Interviewer: This site mixes exposed acidic side chains, an aromatic ring and open stretches of backbone. How does a nanobody satisfy those polar groups while burying the oily surface? The target is a BlaI/MecI/CopY family transcriptional regulator from Gammaproteobacteria.

The target sequence: MSQGRRKGVLAGLTQREQQVLDILYQHGESTSTEVQQLLGNDLSNATVRTILRTLEAKGYVGHSGESSRYLYFPTKDRKLLAKKMFDKLVNTFFSGSTIDAVTTFIDQDSDRIEQAEMERLVSLIEQSKQRSKE

The starting nanobody: QVQLVESGGGLVQAGGSLRLSCAASRSGFRIYIMGWYRQAPGKQRELVADISRRGRTEYADSVKGRFTIARDNAKNTAYLQMNSLKPEDTAVYYCNAKAAYDGAVELWGQGTQVTVSS

A model of the two together, with the target as the first chain:
């Protein structure tokens, strides 16, 4: 069967569900027609509405407005969601070690990180150490 | 501990104007939809107007052409300009906001009375 679902970055979302959610974070509140167009019109409007309703049932999307022109929007703060996604990545690939994950990314991307960004990171680490000792 | 702070209601003669304001008491989360609902005695609460973060507006048919909604995203504040007021516009007007936090958050103001005398 070629109709099997593919897993997205978040557990419990298909790849299409994740794509739709990403559109809402990047484009903002959107109608099903706008989502359909931003997906390149690969899916029918009915299919897009089904994905949006599934995301709503899973707690990632809400809507406002009249039923013929619903505006869909994400319901979770982007930073809170990003934290949950990061935690899952750490658990899956780094055995729950946040330090291993961060070290790996810094080590692999060190030549792409500008000096000012590196100094900002060190400052944030120092601030975090100070709060832990208090 | 986000609250909607409303202002601008009152008593006005028919044909007059009022401007309602609604501000979130703090910034720091995204408000996607802001607007007003109204409720007259003995009637159900009904949408008057709303505006999305991207600027899309909706108006009740009974207020189209007379009311204008606008918003300032930097201040998380919405404004409802009400012109050509009629006695049937008399109601308590409630600010409403739909926001994202850890799940959908719907916020309501305390309501402000608008009374239009004939």
């Amino acid at each position: 069967m070629s109709q099997g679902r593919r897993k997205g970055v978040l557990a419990g979302l298909t790849q299409r569900e994740q794509q739709v959610l990403d559109i809402l974070y990047q484009h903002g509140e959107s109608t099903s027609t706008e989502v359909q167009q931003l997906l390149g019109n690969d899916l029918s409007n009915a299919t897009v509405r089904t994905i949006l309703r599934t995301l709503e049932a899973k707690g990632y999307v809400g809507h406002s407005g009249e039923s013929s022109r619903y505006l869909y929007f994400p319901t979770k703060d982007r930073k809170l969601l990003a934290k949950k996604m990061f935690d899952k990545l750490v658990n899956t690939f780094f055995s729950g070690s946040t330090i291993d994950a961060v070290t790996t990314f810094i080590d692999q991307d060190s030549d792409r990180i500008e000096q000012a960004e590196m100094e900002r990171l060190v400052s944030l680490i120092e601030q975090s150490k100070q709060r832990s000792k208090e | 501990q986000v609250q909607l702070v409303e202002s601008g209601g009152g008593l006005v003669q028919a044909g007059g104007s009022l401007r309602l304001s609604c501000a979130a008491s703090r910034s720091g989360f995204r408000i996607y939809i802001m607007g007003w609902y109204r409720q007259a005695p003995g009637k159900q609460r009904e949408l008057v107007a709303d505006i999305s973060r991207r600027g899309r507006t909706e108006y009740a048919d009974s207020v189209k052409g007379r009311f204008t909604i606008a918003r300032d995203n930097a201040k998380n504040t919405a404004y409802l300009q009400m012109n050509s007021l009629k006695p049937e516009d008399t109601a308590v007007y409630y600010c409403n906001a739909k926001a994202a936090y850890d799940g959908a958050v719907e916020l309501w103001g305390q309501g402000t009375q608008v009374t239009v005398s004939s």

Designer: All structures and outcomes here are computed, and none is measured. Numbering is sequential along each chain, with no antibody scheme. Each step mutates the nanobody and is compared with the reference, the best design so far.

Interviewer: Ala104 in CDR3 rests against target Thr75. Is Ala104Leu expected to keep, gain or lose binding?

Designer: It is likely to gain, and becomes the reference. Leucine keeps Thr75 and also reaches target Phe73, probably covering nonpolar surface that a methyl group leaves exposed.

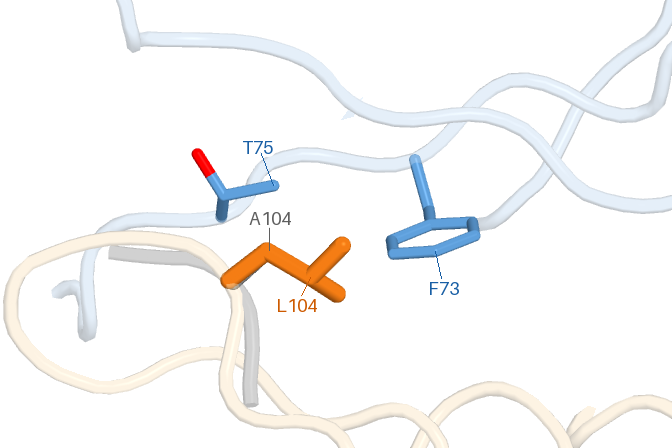
Ala104Leu beside target Phe73 and Thr75, with the old side chain gray, the new one orange and target residues blue. Here and below, any dashes link polar atoms that lie close in one sampled model; the text counts only contacts that most of the models share.

Interviewer: Ser52 in CDR2 hydrogen-bonds to target Glu29, and Ala100 in CDR3 touches target Thr75. Is Ser52His/Ala100His favourable or unfavourable?

Designer: Strongly unfavourable in the prediction, so it is dropped. No reliable binding arrangement emerges. Two rings replacing small side chains may crowd the interface, though either could be responsible.

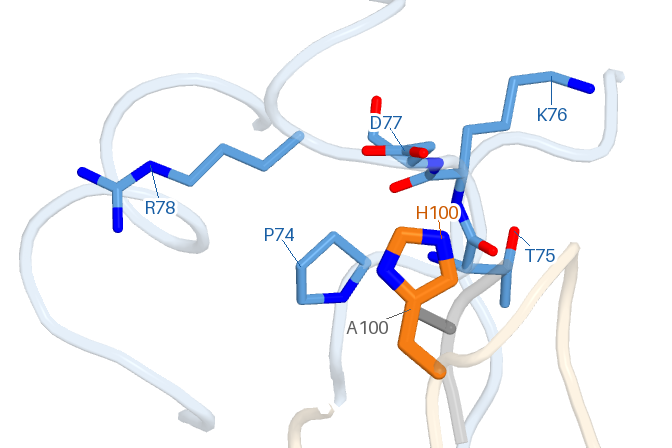
Ala100His with the target stretch from Pro74 to Arg78.

Interviewer: Glu58 in CDR2 has no stable partner, while Leu104 covers target Phe73 and Thr75. Does Glu58Trp/Leu104Ile bind more tightly or more loosely?

Designer: More tightly, as modelled, and both mutations carry forward. Trp58 lies against target Arg69, and Ile104 adds target Gly62 to the existing contacts, although binder Tyr101 loses its backbone bond to Thr75. Extra buried surface may explain the gain, but neither mutation is isolated.

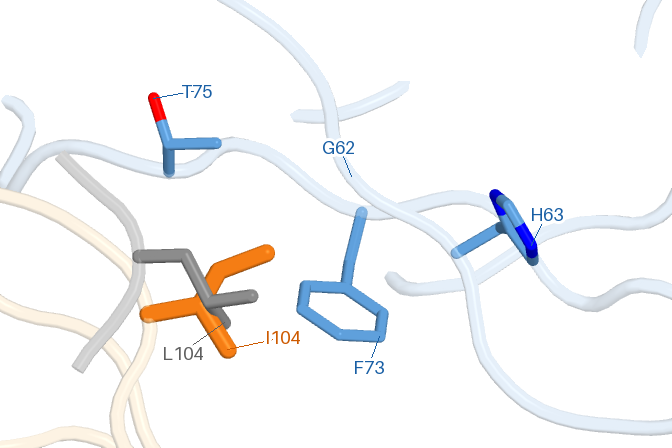
Leu104Ile near target Gly62, His63, Phe73 and Thr75.

Interviewer: Gly28 in CDR1 grazes target Asp77. Arg54 in CDR2 engages target His27, Gly28 and Glu29 and forms a salt bridge with Glu34. Tyr101 in CDR3 touches target Asp77 and Leu80, and Ile104 touches Gly62, Phe73 and Thr75. True or false: Gly28Ile/Arg54Gln/Tyr101Gly/Ile104Leu changes binding very little.

Designer: False; predicted binding improves, and this becomes the reference. Gln54 gives up the salt bridge but still hydrogen-bonds to the target backbone at His27 and Glu29. Gly101 pairs with the backbone of both Thr75 and Asp77, perhaps because glycine lets the loop settle. Leu104 covers Phe73 and Thr75, while Ile28 has no lasting contact. Binder Trp58 now meets target Glu66, and framework Leu47 meets Gly65. The credit cannot be divided.

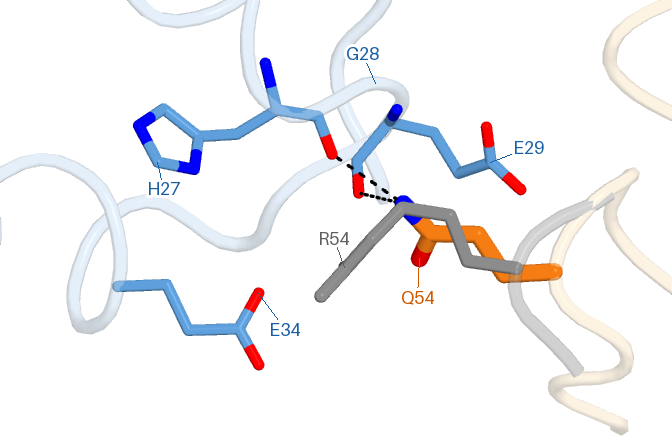
Arg54Gln with target His27, Gly28, Glu29 and Glu34.

Interviewer: Ser52 offers its hydroxyl to target Glu29. Should Ser52Thr keep, gain or lose binding?

Designer: It is likely to lose, so serine stays. The hydrogen bond survives, but binder Leu47 leaves target Gly65. The local contacts don't explain the loss; perhaps the extra methyl nudges the nanobody out of position.

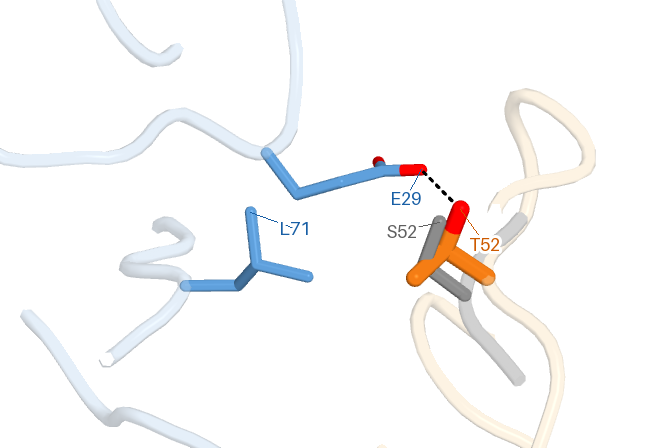
Ser52Thr beside target Glu29 and Leu71.

Interviewer: Arg56 in CDR2 forms a salt bridge with target Glu34 and leans on Leu71. Gly101 pairs with the target backbone. How would you judge Arg56Ala/Gly101Leu?

Designer: As very unfavourable for predicted binding, and it is discarded. Leu101 preserves both backbone bonds, whereas Ala56 loses the salt bridge and hardly reaches Leu71. That makes the missing arginine the likelier cause.

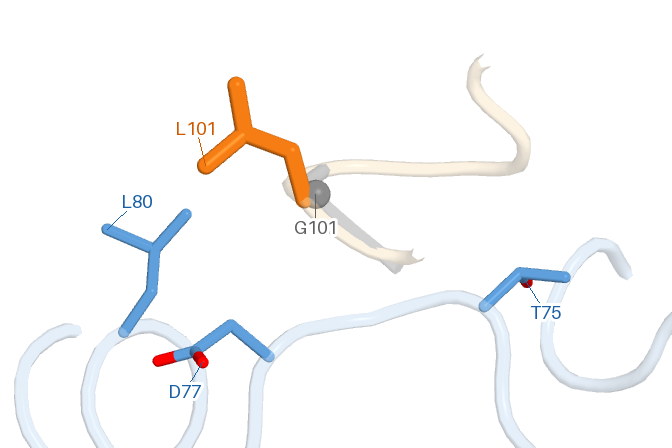
Gly101Leu near target Thr75, Asp77 and Leu80.

Interviewer: Ile33 in CDR1 touches target Ser64 and Phe73, and the backbone of Arg53 in CDR2 bonds to target Glu29. Arg56 and Gly101 hold the partners just described. Is Ile33Val/Arg53Leu/Arg56Pro/Gly101Pro tighter or looser?

Designer: Much looser in the model, so the reference stands. Leu53 keeps its backbone bond, but Val33 loses Phe73 and Pro56 has no steady partner. Pro101, which has no amide hydrogen to donate, loses the pairing with Thr75 and Asp77. Several losses probably add up.

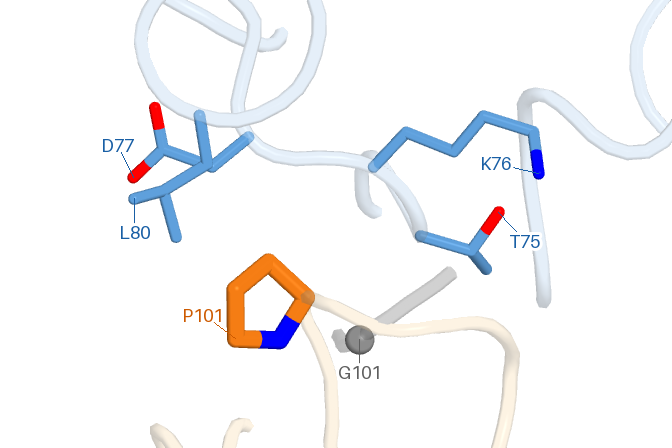
Gly101Pro with target Thr75, Lys76, Asp77 and Leu80.

Interviewer: Ile28 has no regular partner, Gln54 bonds to target His27 and Glu29, Trp58 touches Glu66, and Leu104 covers Phe73 and Thr75. True or false: Ile28Ser/Gln54Arg/Trp58Glu/Leu104Ala makes little difference.

Designer: False; predicted binding deteriorates sharply, and none of it is kept. The model cannot place this variant with confidence. Three positions revert to their starting residues, and losing the packing at 58 and 104 together is one plausible cause.

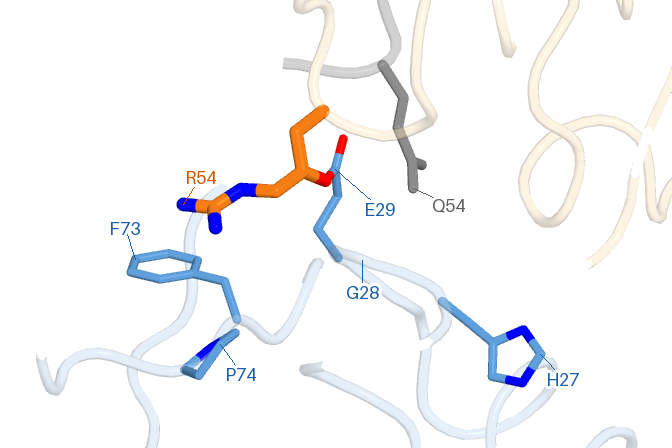
Gln54Arg with target His27, Gly28, Glu29, Phe73 and Pro74.

Interviewer: Arg56 meets target Glu34 and Leu71, and Gly103 in CDR3 pairs with the backbone of target Thr75. What is expected of Arg56Asn/Gly103Phe?

Designer: A large predicted loss of binding, so it is set aside. Asn56 retains Leu71 without the salt bridge. Phe103 loses the backbone bond, and neighbouring Asp102 loses its salt bridge to target Lys76. The added side chain may distort CDR3, but both loops suffer.

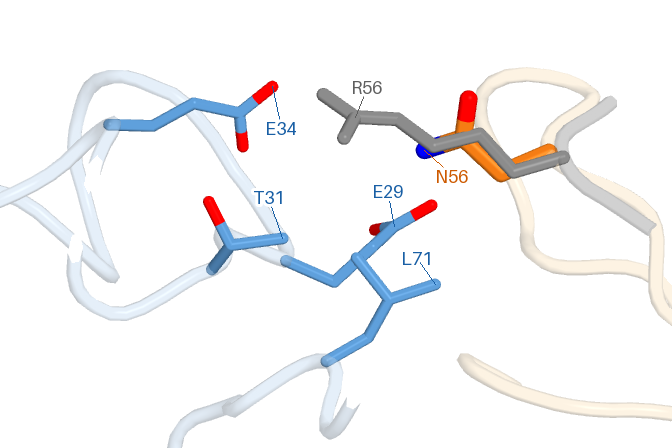
Arg56Asn near target Glu29, Thr31, Glu34 and Leu71.

Interviewer: Ser52 bonds to target Glu29. Is Ser52His favourable on its own?

Designer: It is predicted to be highly unfavourable, and serine remains. Histidine touches target Leu71 and bonds to Ser64, but loses the hydrogen bond to Glu29. Binder Tyr32, Leu47 and Trp58 each lose a contact, suggesting that the ring displaces its surroundings. This mutation could have sufficed for the result of the second step.

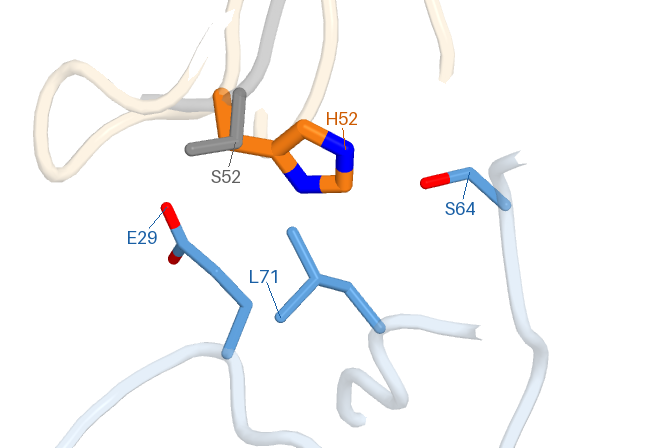
Ser52His among target Glu29, Ser64 and Leu71.

Interviewer: Tyr32 in CDR1 lies against target Glu29, Phe73 and Pro74, and Ile33 against Ser64 and Phe73. Ser52 bonds to Glu29, and Gly101 to Thr75 and Asp77. Does Tyr32Asn/Ile33Leu/Ser52Ala/Gly101Ile tighten or loosen binding?

Designer: It loosens predicted binding greatly and is rejected. There is no dependable model of the complex to inspect. Removing an aromatic ring and a hydroxyl together could be costly, but all three loops change at once.

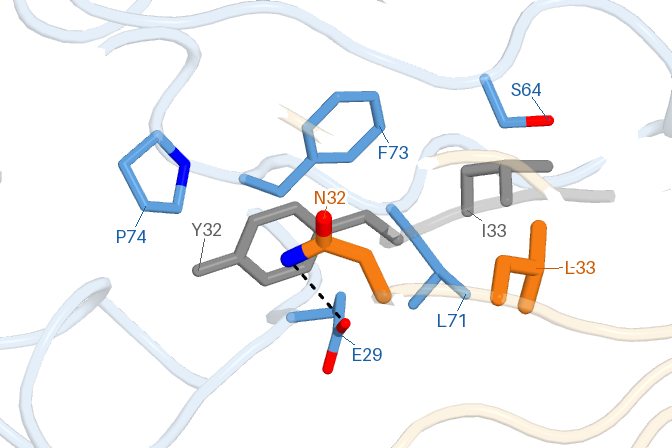
Tyr32Asn/Ile33Leu with target Glu29, Ser64, Leu71, Phe73 and Pro74.

Interviewer: Tyr32 covers target Glu29, Phe73 and Pro74, Arg56 pairs with Glu34, Trp58 touches Glu66, and Gly103 bonds to Thr75. True or false: Tyr32His/Arg56His/Trp58Val/Gly103Gln leaves binding much the same.

Designer: False; computed binding deteriorates, and the reference holds. His32 keeps the tyrosine's partners and bonds to Glu29, His56 hydrogen-bonds to Glu34, and Val58 touches target Gly65, Arg69 and Leu71. These may partly compensate, but Gln103 loses its backbone bond. Binder Ser52 also loses its bond to Glu29, and Asp102 its salt bridge to Lys76.

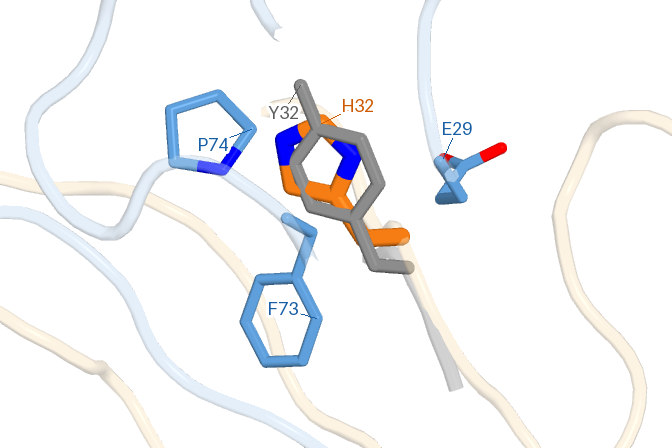
Tyr32His beside target Glu29, Phe73 and Pro74.

Interviewer: Gln54 bonds to the target backbone at His27 and Glu29, and Ala100 touches Thr75. Would Gln54Tyr/Ala100Ile keep, gain or lose binding?

Designer: It is likely to lose heavily, and goes no further. Ile100 adds target Phe73, but Tyr54 merely rests on Glu29, and binder Arg53 loses its backbone bond there. Added packing apparently cannot replace those hydrogen bonds, though Ile100 may itself be too bulky.

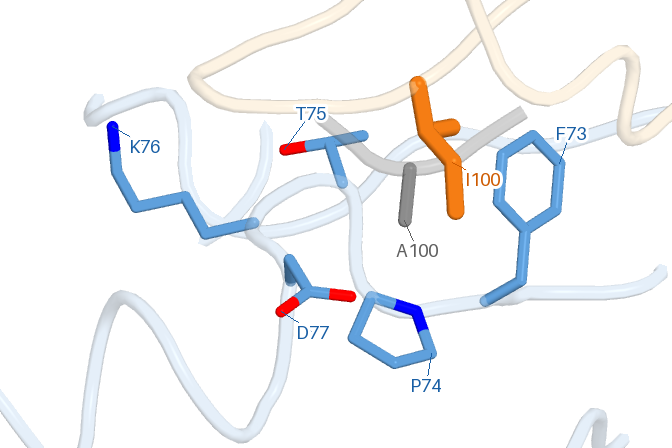
Ala100Ile with the target stretch from Phe73 to Asp77.

Interviewer: Tyr32 spans target Glu29, Phe73 and Pro74. Is Tyr32Asp favourable or unfavourable?

Designer: Unfavourable, according to the model, so tyrosine stays. Of those partners aspartate retains only Phe73. It offers less surface, and its negative charge is probably unwelcome near Glu29.

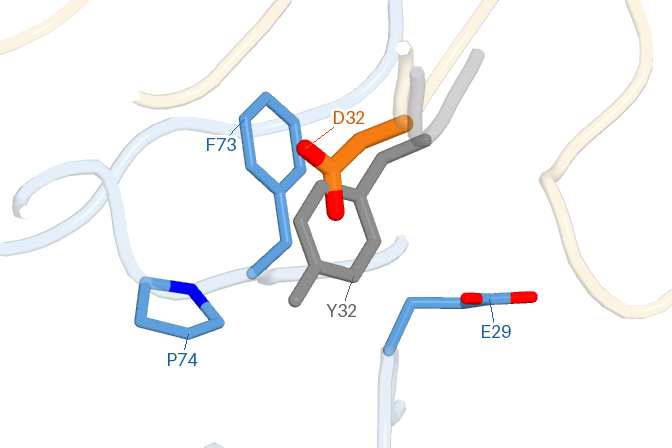
Tyr32Asp near target Glu29, Phe73 and Pro74.

Interviewer: Leu104 sits on target Phe73 and Thr75. Does Leu104Ile alone bind more tightly or more loosely?

Designer: More loosely, by prediction, and leucine is retained. Isoleucine touches the same pair, but binder Leu47 and Trp58 lose target Gly65 and Glu66. Branching nearer the backbone may shift the fit. This hints that Trp58 drove the third step, although the surrounding sequence differed then.

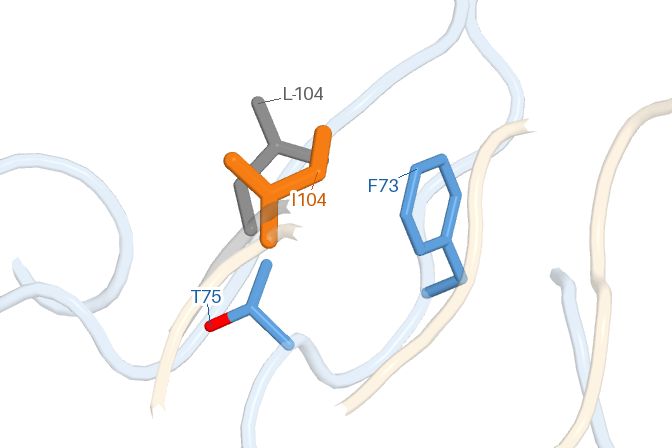
Leu104Ile against target Phe73 and Thr75.

Interviewer: Ser52 hydrogen-bonds to the acidic target Glu29. True or false: Ser52Arg changes binding very little.

Designer: False; modelled binding falls steeply, so the reference is unchanged. Arginine gains a salt bridge to target Glu34 and touches Leu71, but the Glu29 hydrogen bond goes, and binder Arg56 loses Leu71. The two arginines may compete for space.

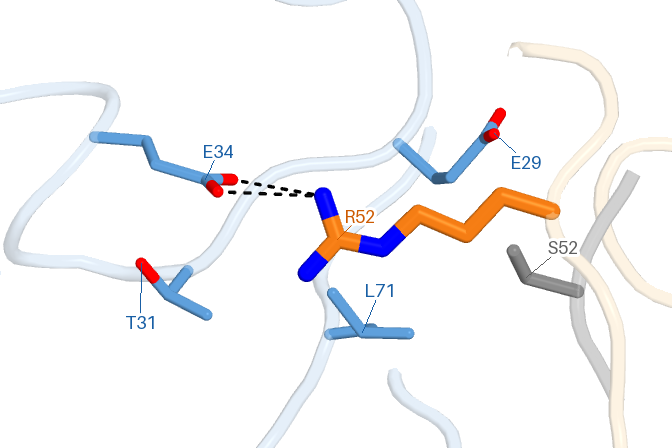
Ser52Arg with target Glu29, Thr31, Glu34 and Leu71.

Interviewer: Ser52 bonds to target Glu29, and Gly103 to the backbone of target Thr75. What should Ser52Val/Gly103Ala do to binding?

Designer: It is expected to lose a great deal, and is not adopted. Valine touches Glu29 and Leu71 but has no hydroxyl to offer. Ala103 loses the backbone bond, and the salt bridge from binder Asp102 to target Lys76 disappears again. Even a methyl at 103 may disturb this loop.

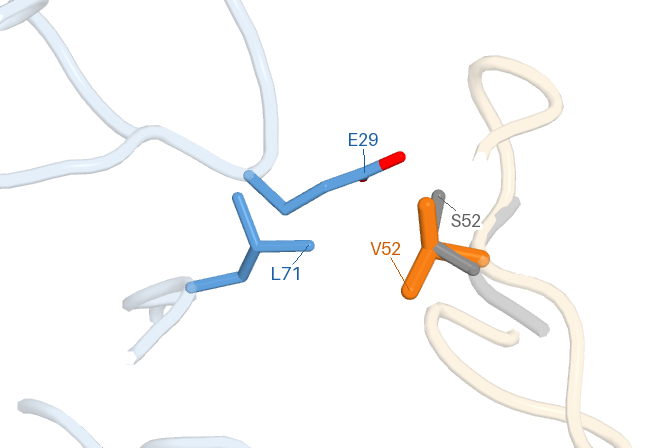
Ser52Val beside target Glu29 and Leu71.

Interviewer: Ile33 rests on target Ser64 and Phe73. Is Ile33Asp favourable or unfavourable?

Designer: Severely unfavourable, as computed, so isoleucine stays. No trustworthy bound structure results. Burying a carboxylate against Phe73 would probably cost hydration while giving up hydrophobic packing.

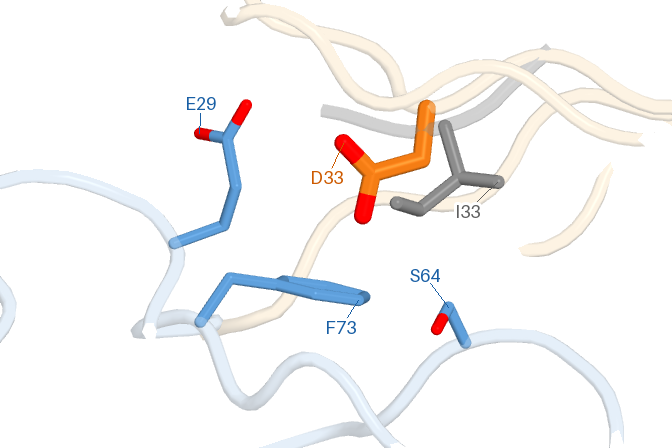
Ile33Asp laid onto the earlier design's pose, with target Glu29, Ser64 and Phe73.

Interviewer: Which design comes out best overall?

Designer: The one from the fourth step, carrying Gly28Ile/Arg54Gln/Glu58Trp/Tyr101Gly/Ala104Leu relative to the start. It is predicted to bind far better, with a confidently modelled interface.

Its sequence: QVQLVESGGGLVQAGGSLRLSCAASRSIFRIYIMGWYRQAPGKQRELVADISRQGRTWYADSVKGRFTIARDNAKNTAYLQMNSLKPEDTAVYYCNAKAAGDGLVELWGQGTQVTVSS

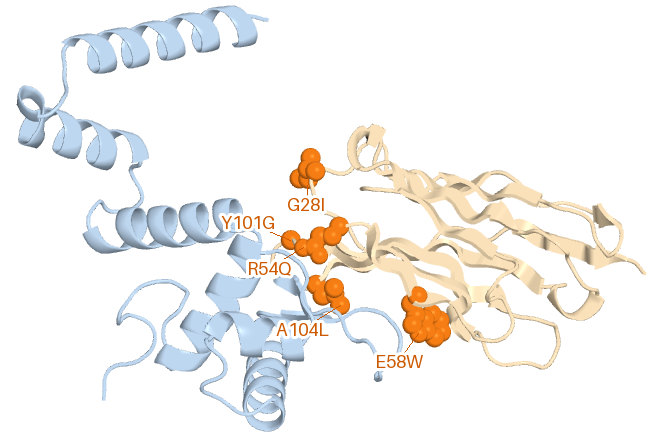
The whole final complex, with the target pale blue, the binder pale orange and side chains that differ from the start as orange spheres.

Interviewer: What does this target want from a binder?

Designer: The predictions favour nonpolar cover for target Phe73, from an aromatic ring at binder position 32, isoleucine at 33 and leucine at 104. Around target Glu29 they favour a small hydroxyl at 52 and backbone-directed hydrogen bonds from Gln54. Arg56 supplies a positive charge for target Glu34, and Trp58 adds packing at Glu66. In CDR3, Ala100 and the glycines at 101 and 103 lie along the target's Thr75 to Asp77 stretch, with the glycines bonding to its backbone and Asp102 pairing with target Lys76 and Lys84.

They argue against acids at 32 or 33 and anything larger than serine at 52. Proline at 101, a side chain at 103 and replacing Arg56 also look risky, though those appear only in combinations. Here, new contacts seldom seem to repay the loss of a well-placed hydrogen bond.